# Substitutions in a minibinder against a staphylococcal fructose transporter

The target comes from the fructose-specific PTS transporter subunit IIABC of Staphylococcus, and may represent a single domain. The binding site is a largely hydrophobic set of strands, bordered by loops and helices that carry several charged residues.

Target sequence: MRVTELLTKDTIAMDLMANDKNGVIDELVNQLDKAGKLSDVASFKEAIHNRESQSTTGIGEGIAIPHAKVAAVKSPAIAFGKSKAGVDYQSLDMQPAHLFFMIAAPRRWRPNTSRCFS

Starting binder, 92 residues in three helices: QSKEEKKEKKEILKEIEELTKKAEEGLKAIKKLIKKIDDKGDSEFLEDIIDELIESLRDTFKELAKSKNFKKELKEFKEFLKAFVEFLESIQ

The two are predicted to dock like this:
Amino acid sequence: MRVTELLTKDTIAMDLMANDKNGVIDELVNQLDKAGKLSDVASFKEAIHNRESQSTTGIGEGIAIPHAKVAAVKSPAIAFGKSKAGVDYQSLDMQPAHLFFMIAAPRRWRPNTSRCFS
Amino acid sequence: QSKEEKKEKKEILKEIEELTKKAEEGLKAIKKLIKKIDDKGDSEFLEDIIDELIESLRDTFKELAKSKNFKKELKEFKEFLKAFVEFLESIQ
Repeated sequence: MRVTELLTKDTIAMDLMANDKNGVIDELVNQLDKAGKLSDVASFKEAIHNRESQSTTGIGEGIAIPHAKVAAVKSPAIAFGKSKAGVDYQSLDMQPAHLFFMIAAPRRWRPNTSRCFS
Repeated sequence: QSKEEKKEKKEILKEIEELTKKAEEGLKAIKKLIKKIDDKGDSEFLEDIIDELIESLRDTFKELAKSKNFKKELKEFKEFLKAFVEFLESIQ
């Protein structure tokens, strides 16, 4: 598939404006919505928050990977964001998060195994 | 078609190949970090998406390398890769 089905320049935010965890999530969800990837923005955002409430996706080393695999996603997509100042994401290493990889997929999404036979 | 177009295409493709290698290196580093999330099956889904992104970069490069309408699409792909590599190098 073409890379633009997963990621475009418009879903790479090099200067996130948010100062907190909820604000970062809002900005990244908005990027995916503007890219036409979400059928239900509120439902996807709720799924992100529900996942974060189980355990942080702030995995350390300045990185967080908010994600959801839900029916509100039309097709797989990634939004990237950078916060120069960093945001308290309650990360595992107690350091701010600067780089964000929001990963969205439909509930029944599977990788394209047909590439193995091309 | 012209000698100048062939040279321009070759130069852009070389730049794209180098950027693609850097992007793949950064994405592989992300895959290693993703394993830290996983006691719940999340990492398999996330790694699969990253693998799909890596394969889509390779597919896009192969497709555009064969394209006769190269100028716009190759320049757009190069600019995307420059932005993406800039982002990924912040990780490393």

All structures and outcomes here are computed from models of the interface, not measured. Each variant is made from the running best and compared with it. Substitutions and bare position numbers always refer to the binder.

## Variant 1: I49M/L64F/F80L

I49M/L64F/F80L is predicted to improve binding and becomes the running best. On binder helix 2, Met49 keeps isoleucine's contacts with target Ile78, Ile103 and Trp109 and also reaches Pro76 and Ala77. Binder Phe64 picks up target Met1, while binder Leu80 trades target Val3 and Ile12 for Thr8 and Lys9. Methionine's flexible reach plausibly helps, though its contribution is not isolated.

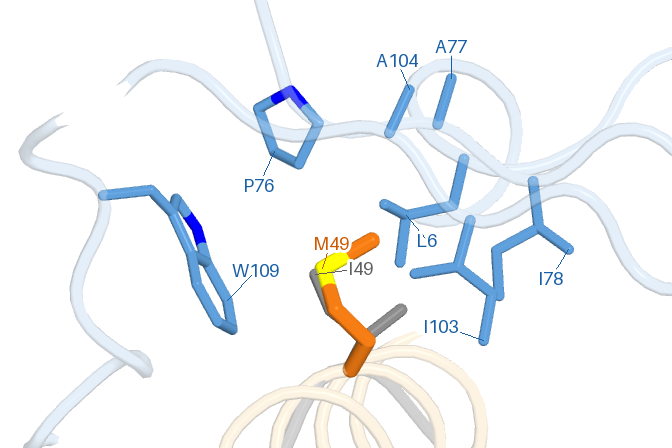
I49M near target Pro76, Ala77 and Trp109, with the old side chain gray, the new one orange and target residues blue. Here and below, any dashes link polar atoms that lie close in one sampled model; some don't hold up in repeat predictions, and the text doesn't count them.

## Variant 2: M49I/E55Y/F87L

Predicted binding is about the same with M49I/E55Y/F87L, so the running best stands. Position 49 gives up target Pro76 and Ala77, and position 55 still has no steady partner. On helix 3, position 87 loses target Lys82 and Phe101, while position 33 gains target Ile59. The contacts do not explain why the losses cost so little.

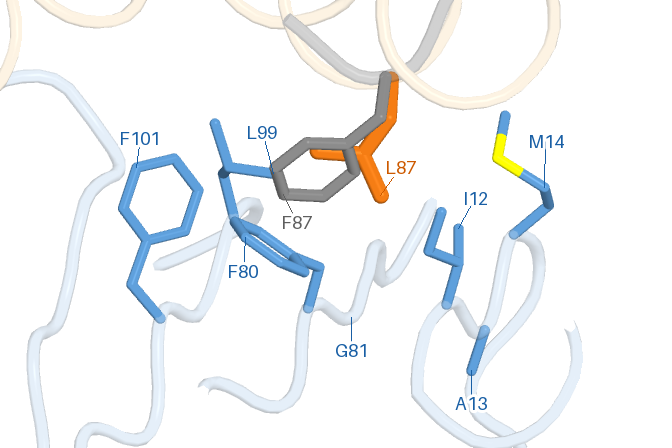
F87L beside target Met14, Phe80, Leu99 and Phe101.

## Variant 3: L33K/L46K/T60I/F84Y

L33K/L46K/T60I/F84Y is predicted to impair binding severely. Binder Lys33 gains a salt bridge to target Glu61, and binder Tyr84 hydrogen-bonds to target Thr11 and the Thr8 backbone. However, position 46 now holds a charge against hydrophobic target Ile65 and Ile103, and binder Asp42 loses target Arg51 and His67 to binder Asp39. Position 60 stays on target Val3. Burying lysine is one likely cost.

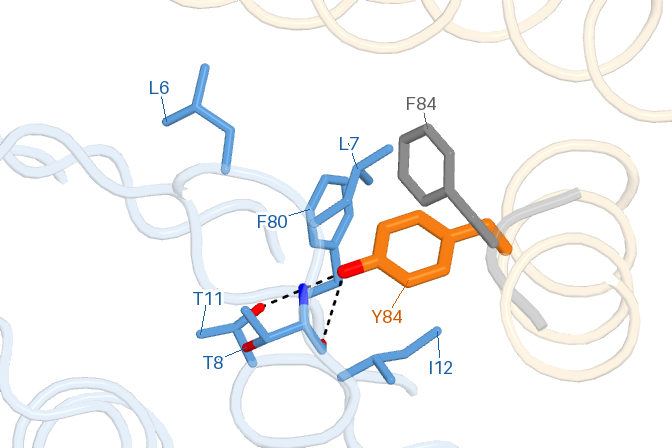
F84Y among target Leu7, Thr8, Thr11 and Phe80.

## Variant 4: M49I/I50L/T60I

M49I/I50L/T60I is also predicted to impair binding greatly. Position 49 again loses target Pro76 and Ala77, position 50 remains marginal, and position 60 still touches target Val3. Since M49I is tolerated in variant 2, suspicion falls on I50L or the loss of threonine's hydroxyl, although the contacts show no clear cause.

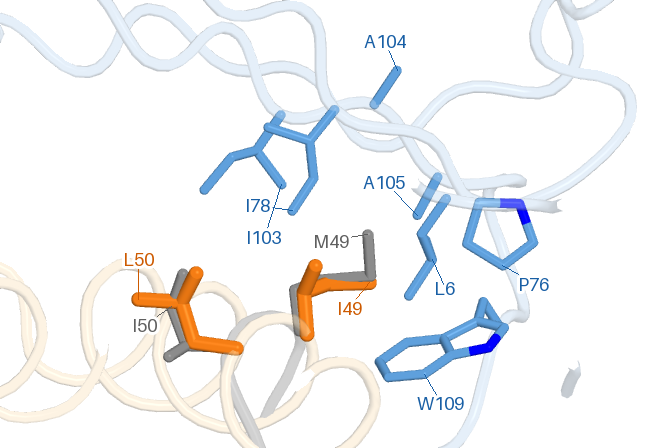
M49I and I50L near target Pro76, Ile78 and Ile103.

## Variant 5: L33I/E55N/L57M/F87I

Together, L33I/E55N/L57M/F87I is predicted to improve binding, and all four substitutions carry forward. Position 33 on helix 1 settles against target Ile59, and the previously unengaged position 55 meets target Arg115. Position 57 stays on target Val3, while position 87 exchanges target Phe101 for Ile12. Binder Leu53 also gains target Ile78 and Phe80, so the benefit may come from several small packing adjustments.

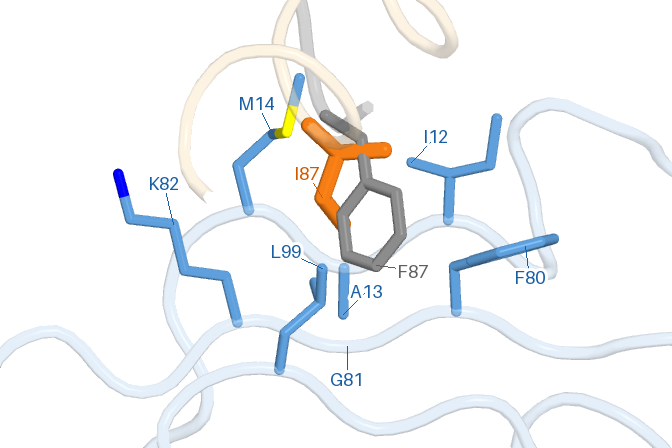
F87I beside target Ile12, Met14, Phe80 and Leu99.

## Variant 6: I33L/E73V/A83F/I87P

I33L/E73V/A83F/I87P leaves predicted binding essentially unchanged and is not kept. Binder Phe83 reaches target Lys9 and Ile12, and binder Leu33 adds target Glu61. In exchange, position 73 loses its salt bridge to target Arg2, and proline at 87 covers less of the target than isoleucine. The gains and losses may cancel.

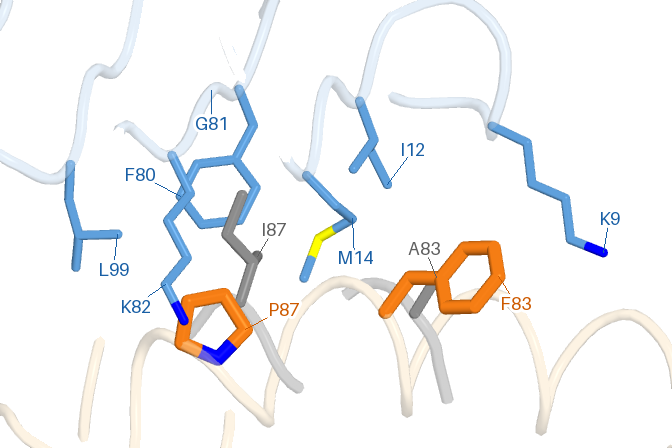
I87P and A83F near target Lys9, Ile12, Met14 and Phe80.

## Variant 7: N55Y/E73I/F84Y/L88V

The combination N55Y/E73I/F84Y/L88V is predicted to impair binding sharply. Position 55 keeps target Arg115, but position 73 gives up the salt bridge to target Arg2. Binder Tyr84 loses target Ile12 and Phe80, and the shorter binder Val88 no longer reaches target Phe101. Variant 6 tolerates losing that salt bridge, which points toward poorer helix 3 packing.

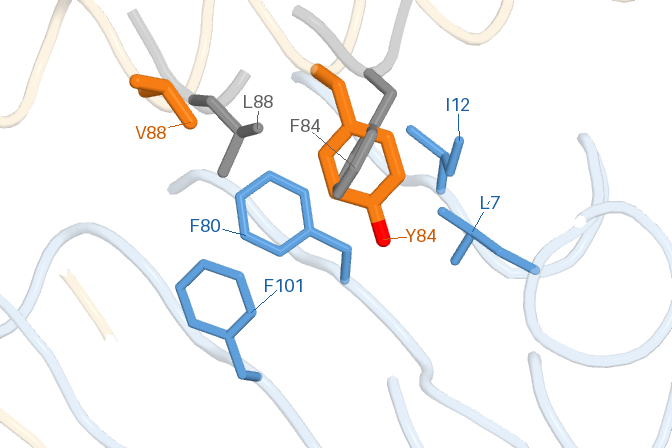
F84Y and L88V with target Leu7, Ile12, Phe80 and Phe101.

## Variant 8: L53W/N55Y/D59T

L53W/N55Y/D59T is predicted to impair binding by a wide margin. Tryptophan at 53 keeps leucine's hydrophobic partners and adds target Val3, but its bulk may crowd neighbors, as binder Met49 loses target Ile78. Position 55 also leaves target Arg115, and position 59 loses its hydrogen bond to the backbone of target Met1.

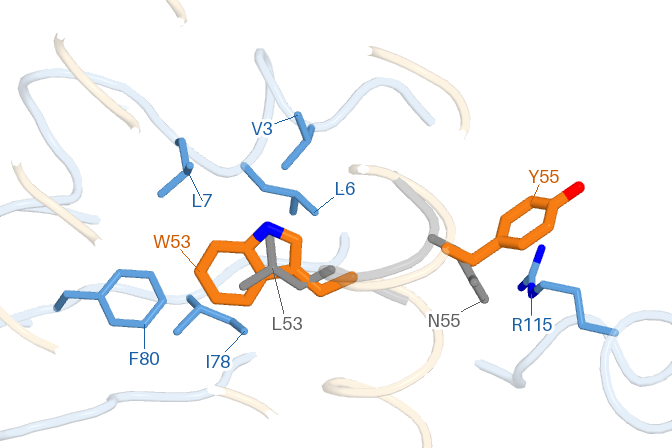
L53W and N55Y near target Val3, Leu6, Ile78 and Arg115.

## Variant 9: I33K/I37H

With I33K/I37H, predicted binding barely moves and the running best stays. Position 33 swaps packing on target Ile59 for a salt bridge to target Glu61, but binder Lys36 loses its own bridge to that residue. One lysine seems simply to replace the other. Binder His37 keeps target Ile59 and adds target Leu92.

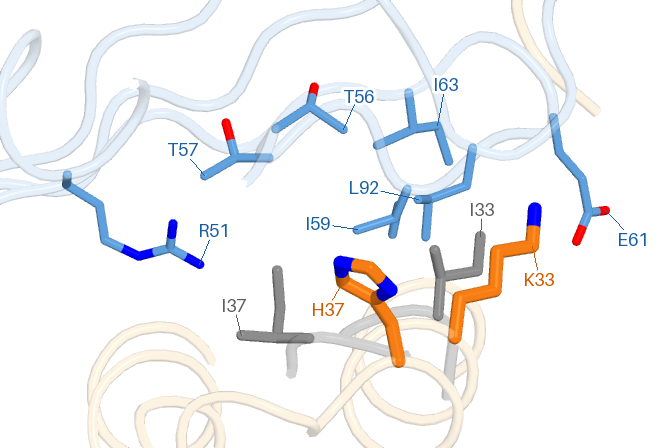
I33K and I37H beside target Ile59, Glu61 and Leu92.

## Variant 10: I33L/L53H/E86M

I33L/L53H/E86M is predicted to impair binding. Where leucine at 53 touches target Leu6, Leu7, Ile78 and Phe80, histidine retains only Leu6. Positions 33 and 86 keep target Ile59 and Met14, respectively. The likeliest problem is a polar ring in a patch suited to a hydrocarbon side chain.

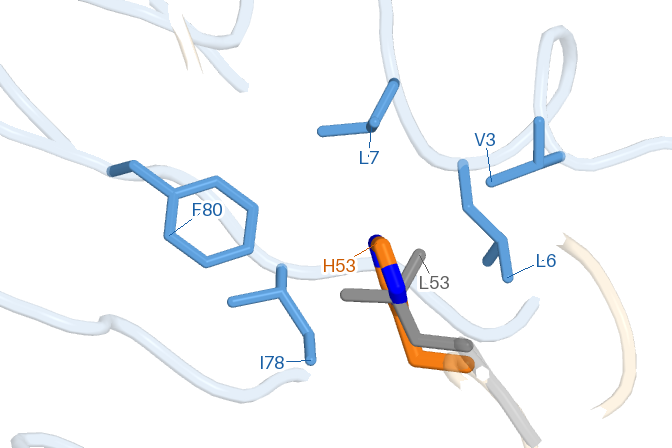
L53H among target Leu6, Leu7, Ile78 and Phe80.

## Variant 11: I33K/S90Q

No real change in binding is predicted for I33K/S90Q, and neither substitution is kept. Binder Lys33 again leaves target Ile59 to pair with Glu61. Glutamine at 90 adds a hydrogen bond to target Lys82, which serine already touches. Such polar contacts may earn little because water competes for them.

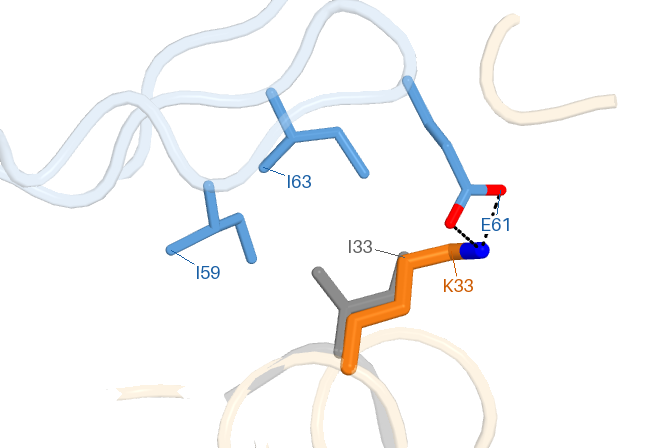
I33K with target Ile59, Glu61 and Ile63.

## Variant 12: S56G/F84A

S56G/F84A is predicted to improve binding, giving a new running best. Position 56 now only grazes target Met1 and Val3, and position 84 keeps target Phe80 but releases Leu7 and Ile12. Meanwhile, binder Ala83, Ile87 and Leu88 gain target Ile12, Phe101 and Phe80, respectively. Smaller side chains may let the helices seat better, though neither substitution is tested alone.

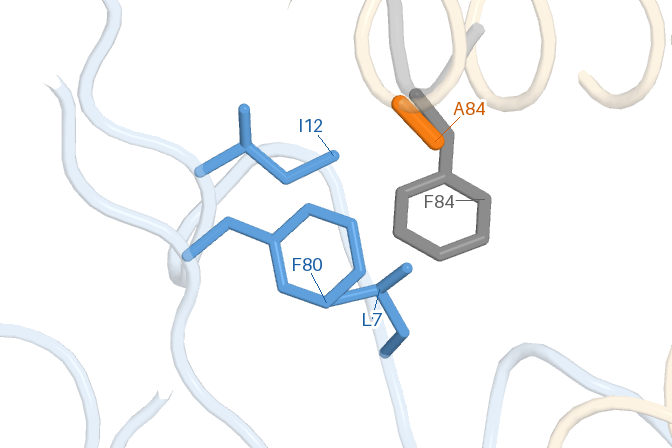
F84A facing target Leu7, Ile12 and Phe80.

## Variant 13: Q1M/E52A/S90Q

Q1M/E52A/S90Q is predicted to leave binding much as it is, so it is set aside. Position 1 has no steady target contact, and position 90 keeps its hydrogen bond to target Lys82. Alanine at 52 gives up most of glutamate's packing on target Met1, Trp109 and Pro111, plus a hydrogen bond to the target's Asn112 backbone. Those contacts appear dispensable, or are offset by gains elsewhere.

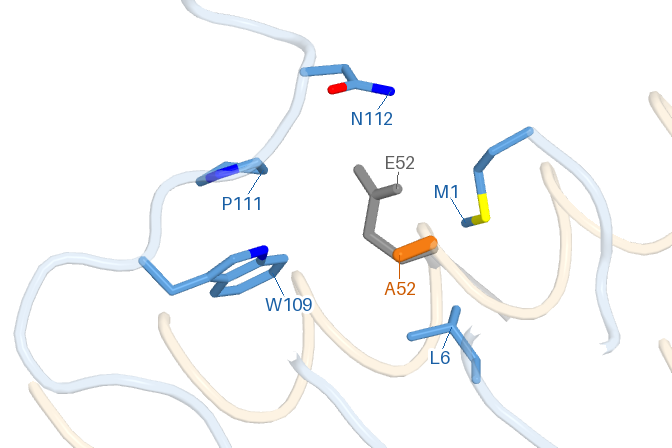
E52A near target Met1, Trp109, Pro111 and Asn112.

## Variant 14: I37M/E52Y/G56F

I37M/E52Y/G56F is predicted to impair binding heavily. Position 37 stays on target Ile59, and both new rings contact target Leu6. Binder Asp59 and Thr60, however, lose their hydrogen bonds to the backbone of target Met1 and Val3. The added bulk probably wedges helix 2 away from the target's N-terminus.

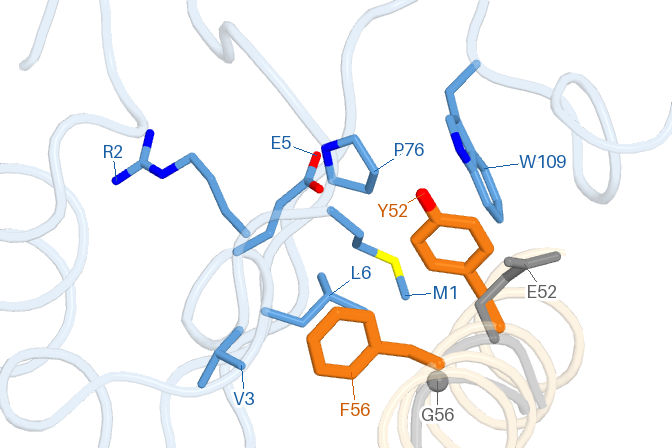
E52Y and G56F near target Met1, Val3, Leu6 and Trp109.

## Variant 15: I37H/K62E

Predicted binding holds level with I37H/K62E, leaving the running best in place. Histidine at 37 again adds target Leu92 to the existing Ile59 contact without evident benefit. Position 62 has no steady partner with either charge, which may be why the reversal is tolerated.

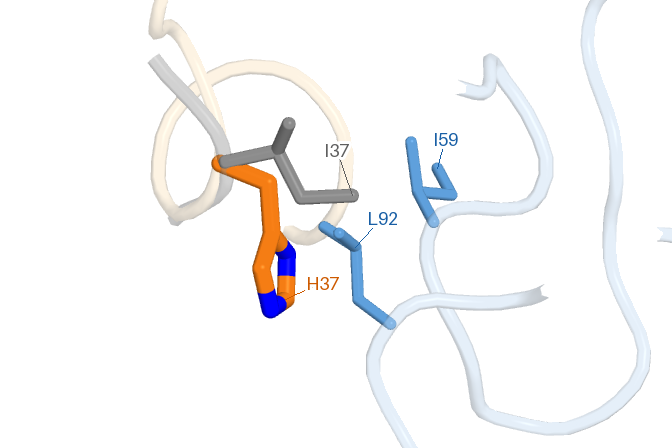
I37H beside target Ile59 and Leu92.

## Variant 16: I33K/F77E/E79K/L88F

The set I33K/F77E/E79K/L88F is predicted to impair binding strongly. Binder Lys33 pairs with target Glu61, as in earlier neutral variants, and position 79 loses only a faint contact with target Lys9. Position 77 largely loses its packing on target Val3, a poor partner for glutamate. That is a plausible cause, though the larger ring at 88, still on target Phe80 and Phe101, could contribute.

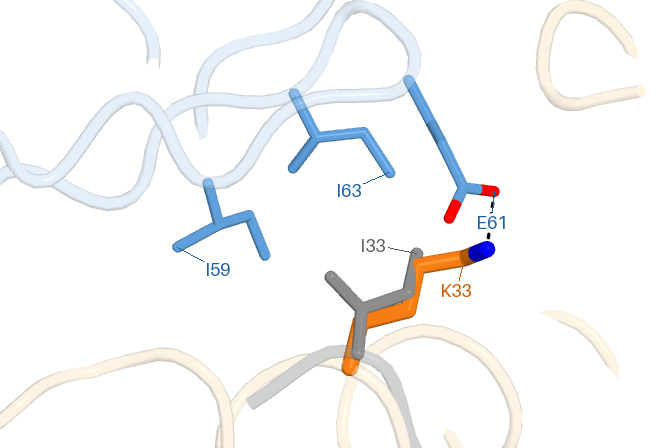
I33K near target Ile59, Glu61 and Ile63.

## Variant 17: M49S/T60V/A83V/L88D

M49S/T60V/A83V/L88D is predicted to impair binding drastically, and the binder shifts on the target. Serine at 49 retains only target Ile103, valine at 60 cannot make threonine's hydrogen bond to target Val3, and aspartate at 88 leaves target Phe80 and Phe101. Extra packing at 83 apparently cannot make up for losses on both helices.

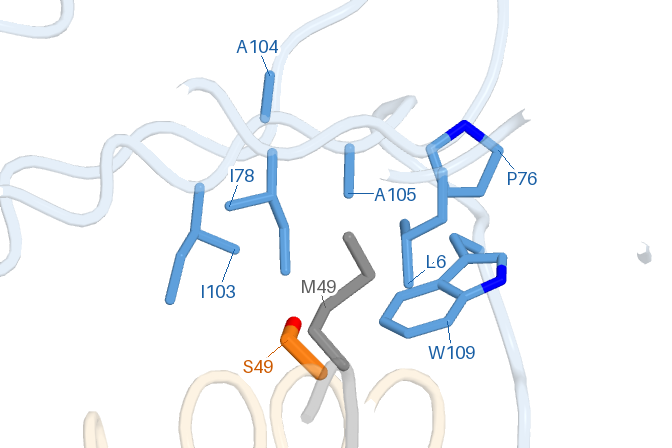
M49S among target Pro76, Ile78, Ile103 and Trp109.

## Variant 18: K40P/E52A

K40P/E52A makes little difference to predicted binding and is not carried forward. Position 40 has no steady target contact before or after. Alanine at 52 again sheds glutamate's contacts with target Pro111 and Asn112, supporting the inference that they add little.

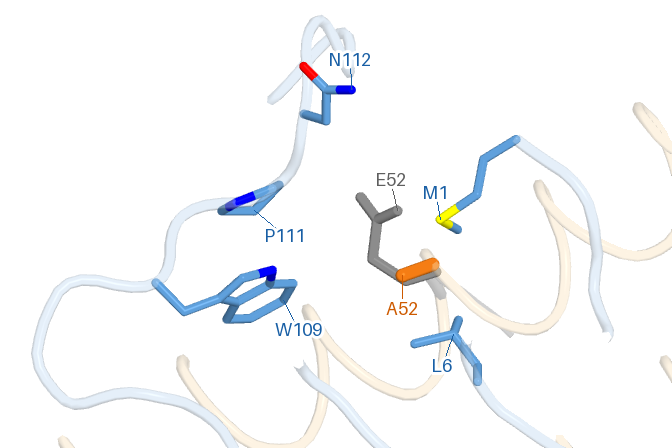
E52A beside target Trp109, Pro111 and Asn112.

## The final design

The overall best combines variants 1, 5 and 12, giving L33I/I49M/E55N/S56G/L57M/L64F/F80L/F84A/F87I. It is predicted to bind far better than the start, with a confidently modelled interface.

Final sequence: QSKEEKKEKKEILKEIEELTKKAEEGLKAIKKIIKKIDDKGDSEFLEDMIDELINGMRDTFKEFAKSKNFKKELKEFKELLKAAVEILESIQ

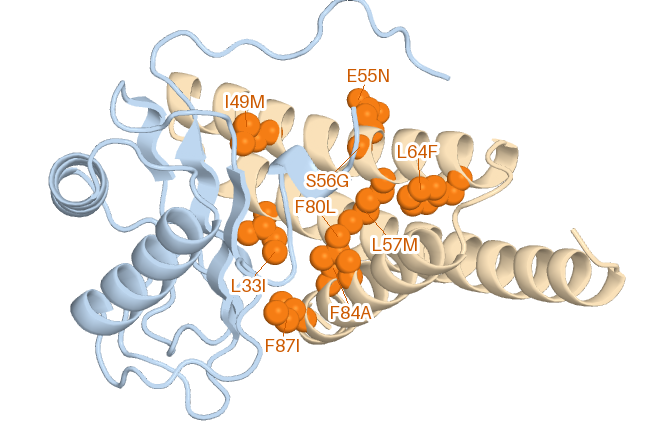
The final complex, with the target pale blue, the binder pale orange and side chains that differ from the start as orange spheres.

## What this target wants from a binder

The predictions favor a hydrophobic center with well-matched side chain sizes. On helix 2, binder Phe45, Leu46, Met49 and Leu53 cover the surface around target Ile78, Ile103 and Trp109. On helix 3, binder Ile87 and Leu88 cover target Phe80 and Phe101, while binder Phe77 rests on target Val3. Small residues at 56 and 84 are favored as a pair.

Around that center, the favored design keeps binder Asp59 and Thr60 hydrogen-bonded to the target's N-terminal backbone. Binder Lys36, Asp42 and Glu63 form salt bridges with target Glu61, Arg51 and Arg2, respectively. Positions 33, 37 and 90 accept polar replacements without predicted gain, and 52 accepts alanine.

The predictions disfavor variants that put charged or polar residues at 46, 49, 53, 77 or 88, large rings at 52, 53 or 56, tyrosine at 84, or a side chain without the hydroxyl at 60. Each of these comes with other substitutions, so the individual warnings remain inferences.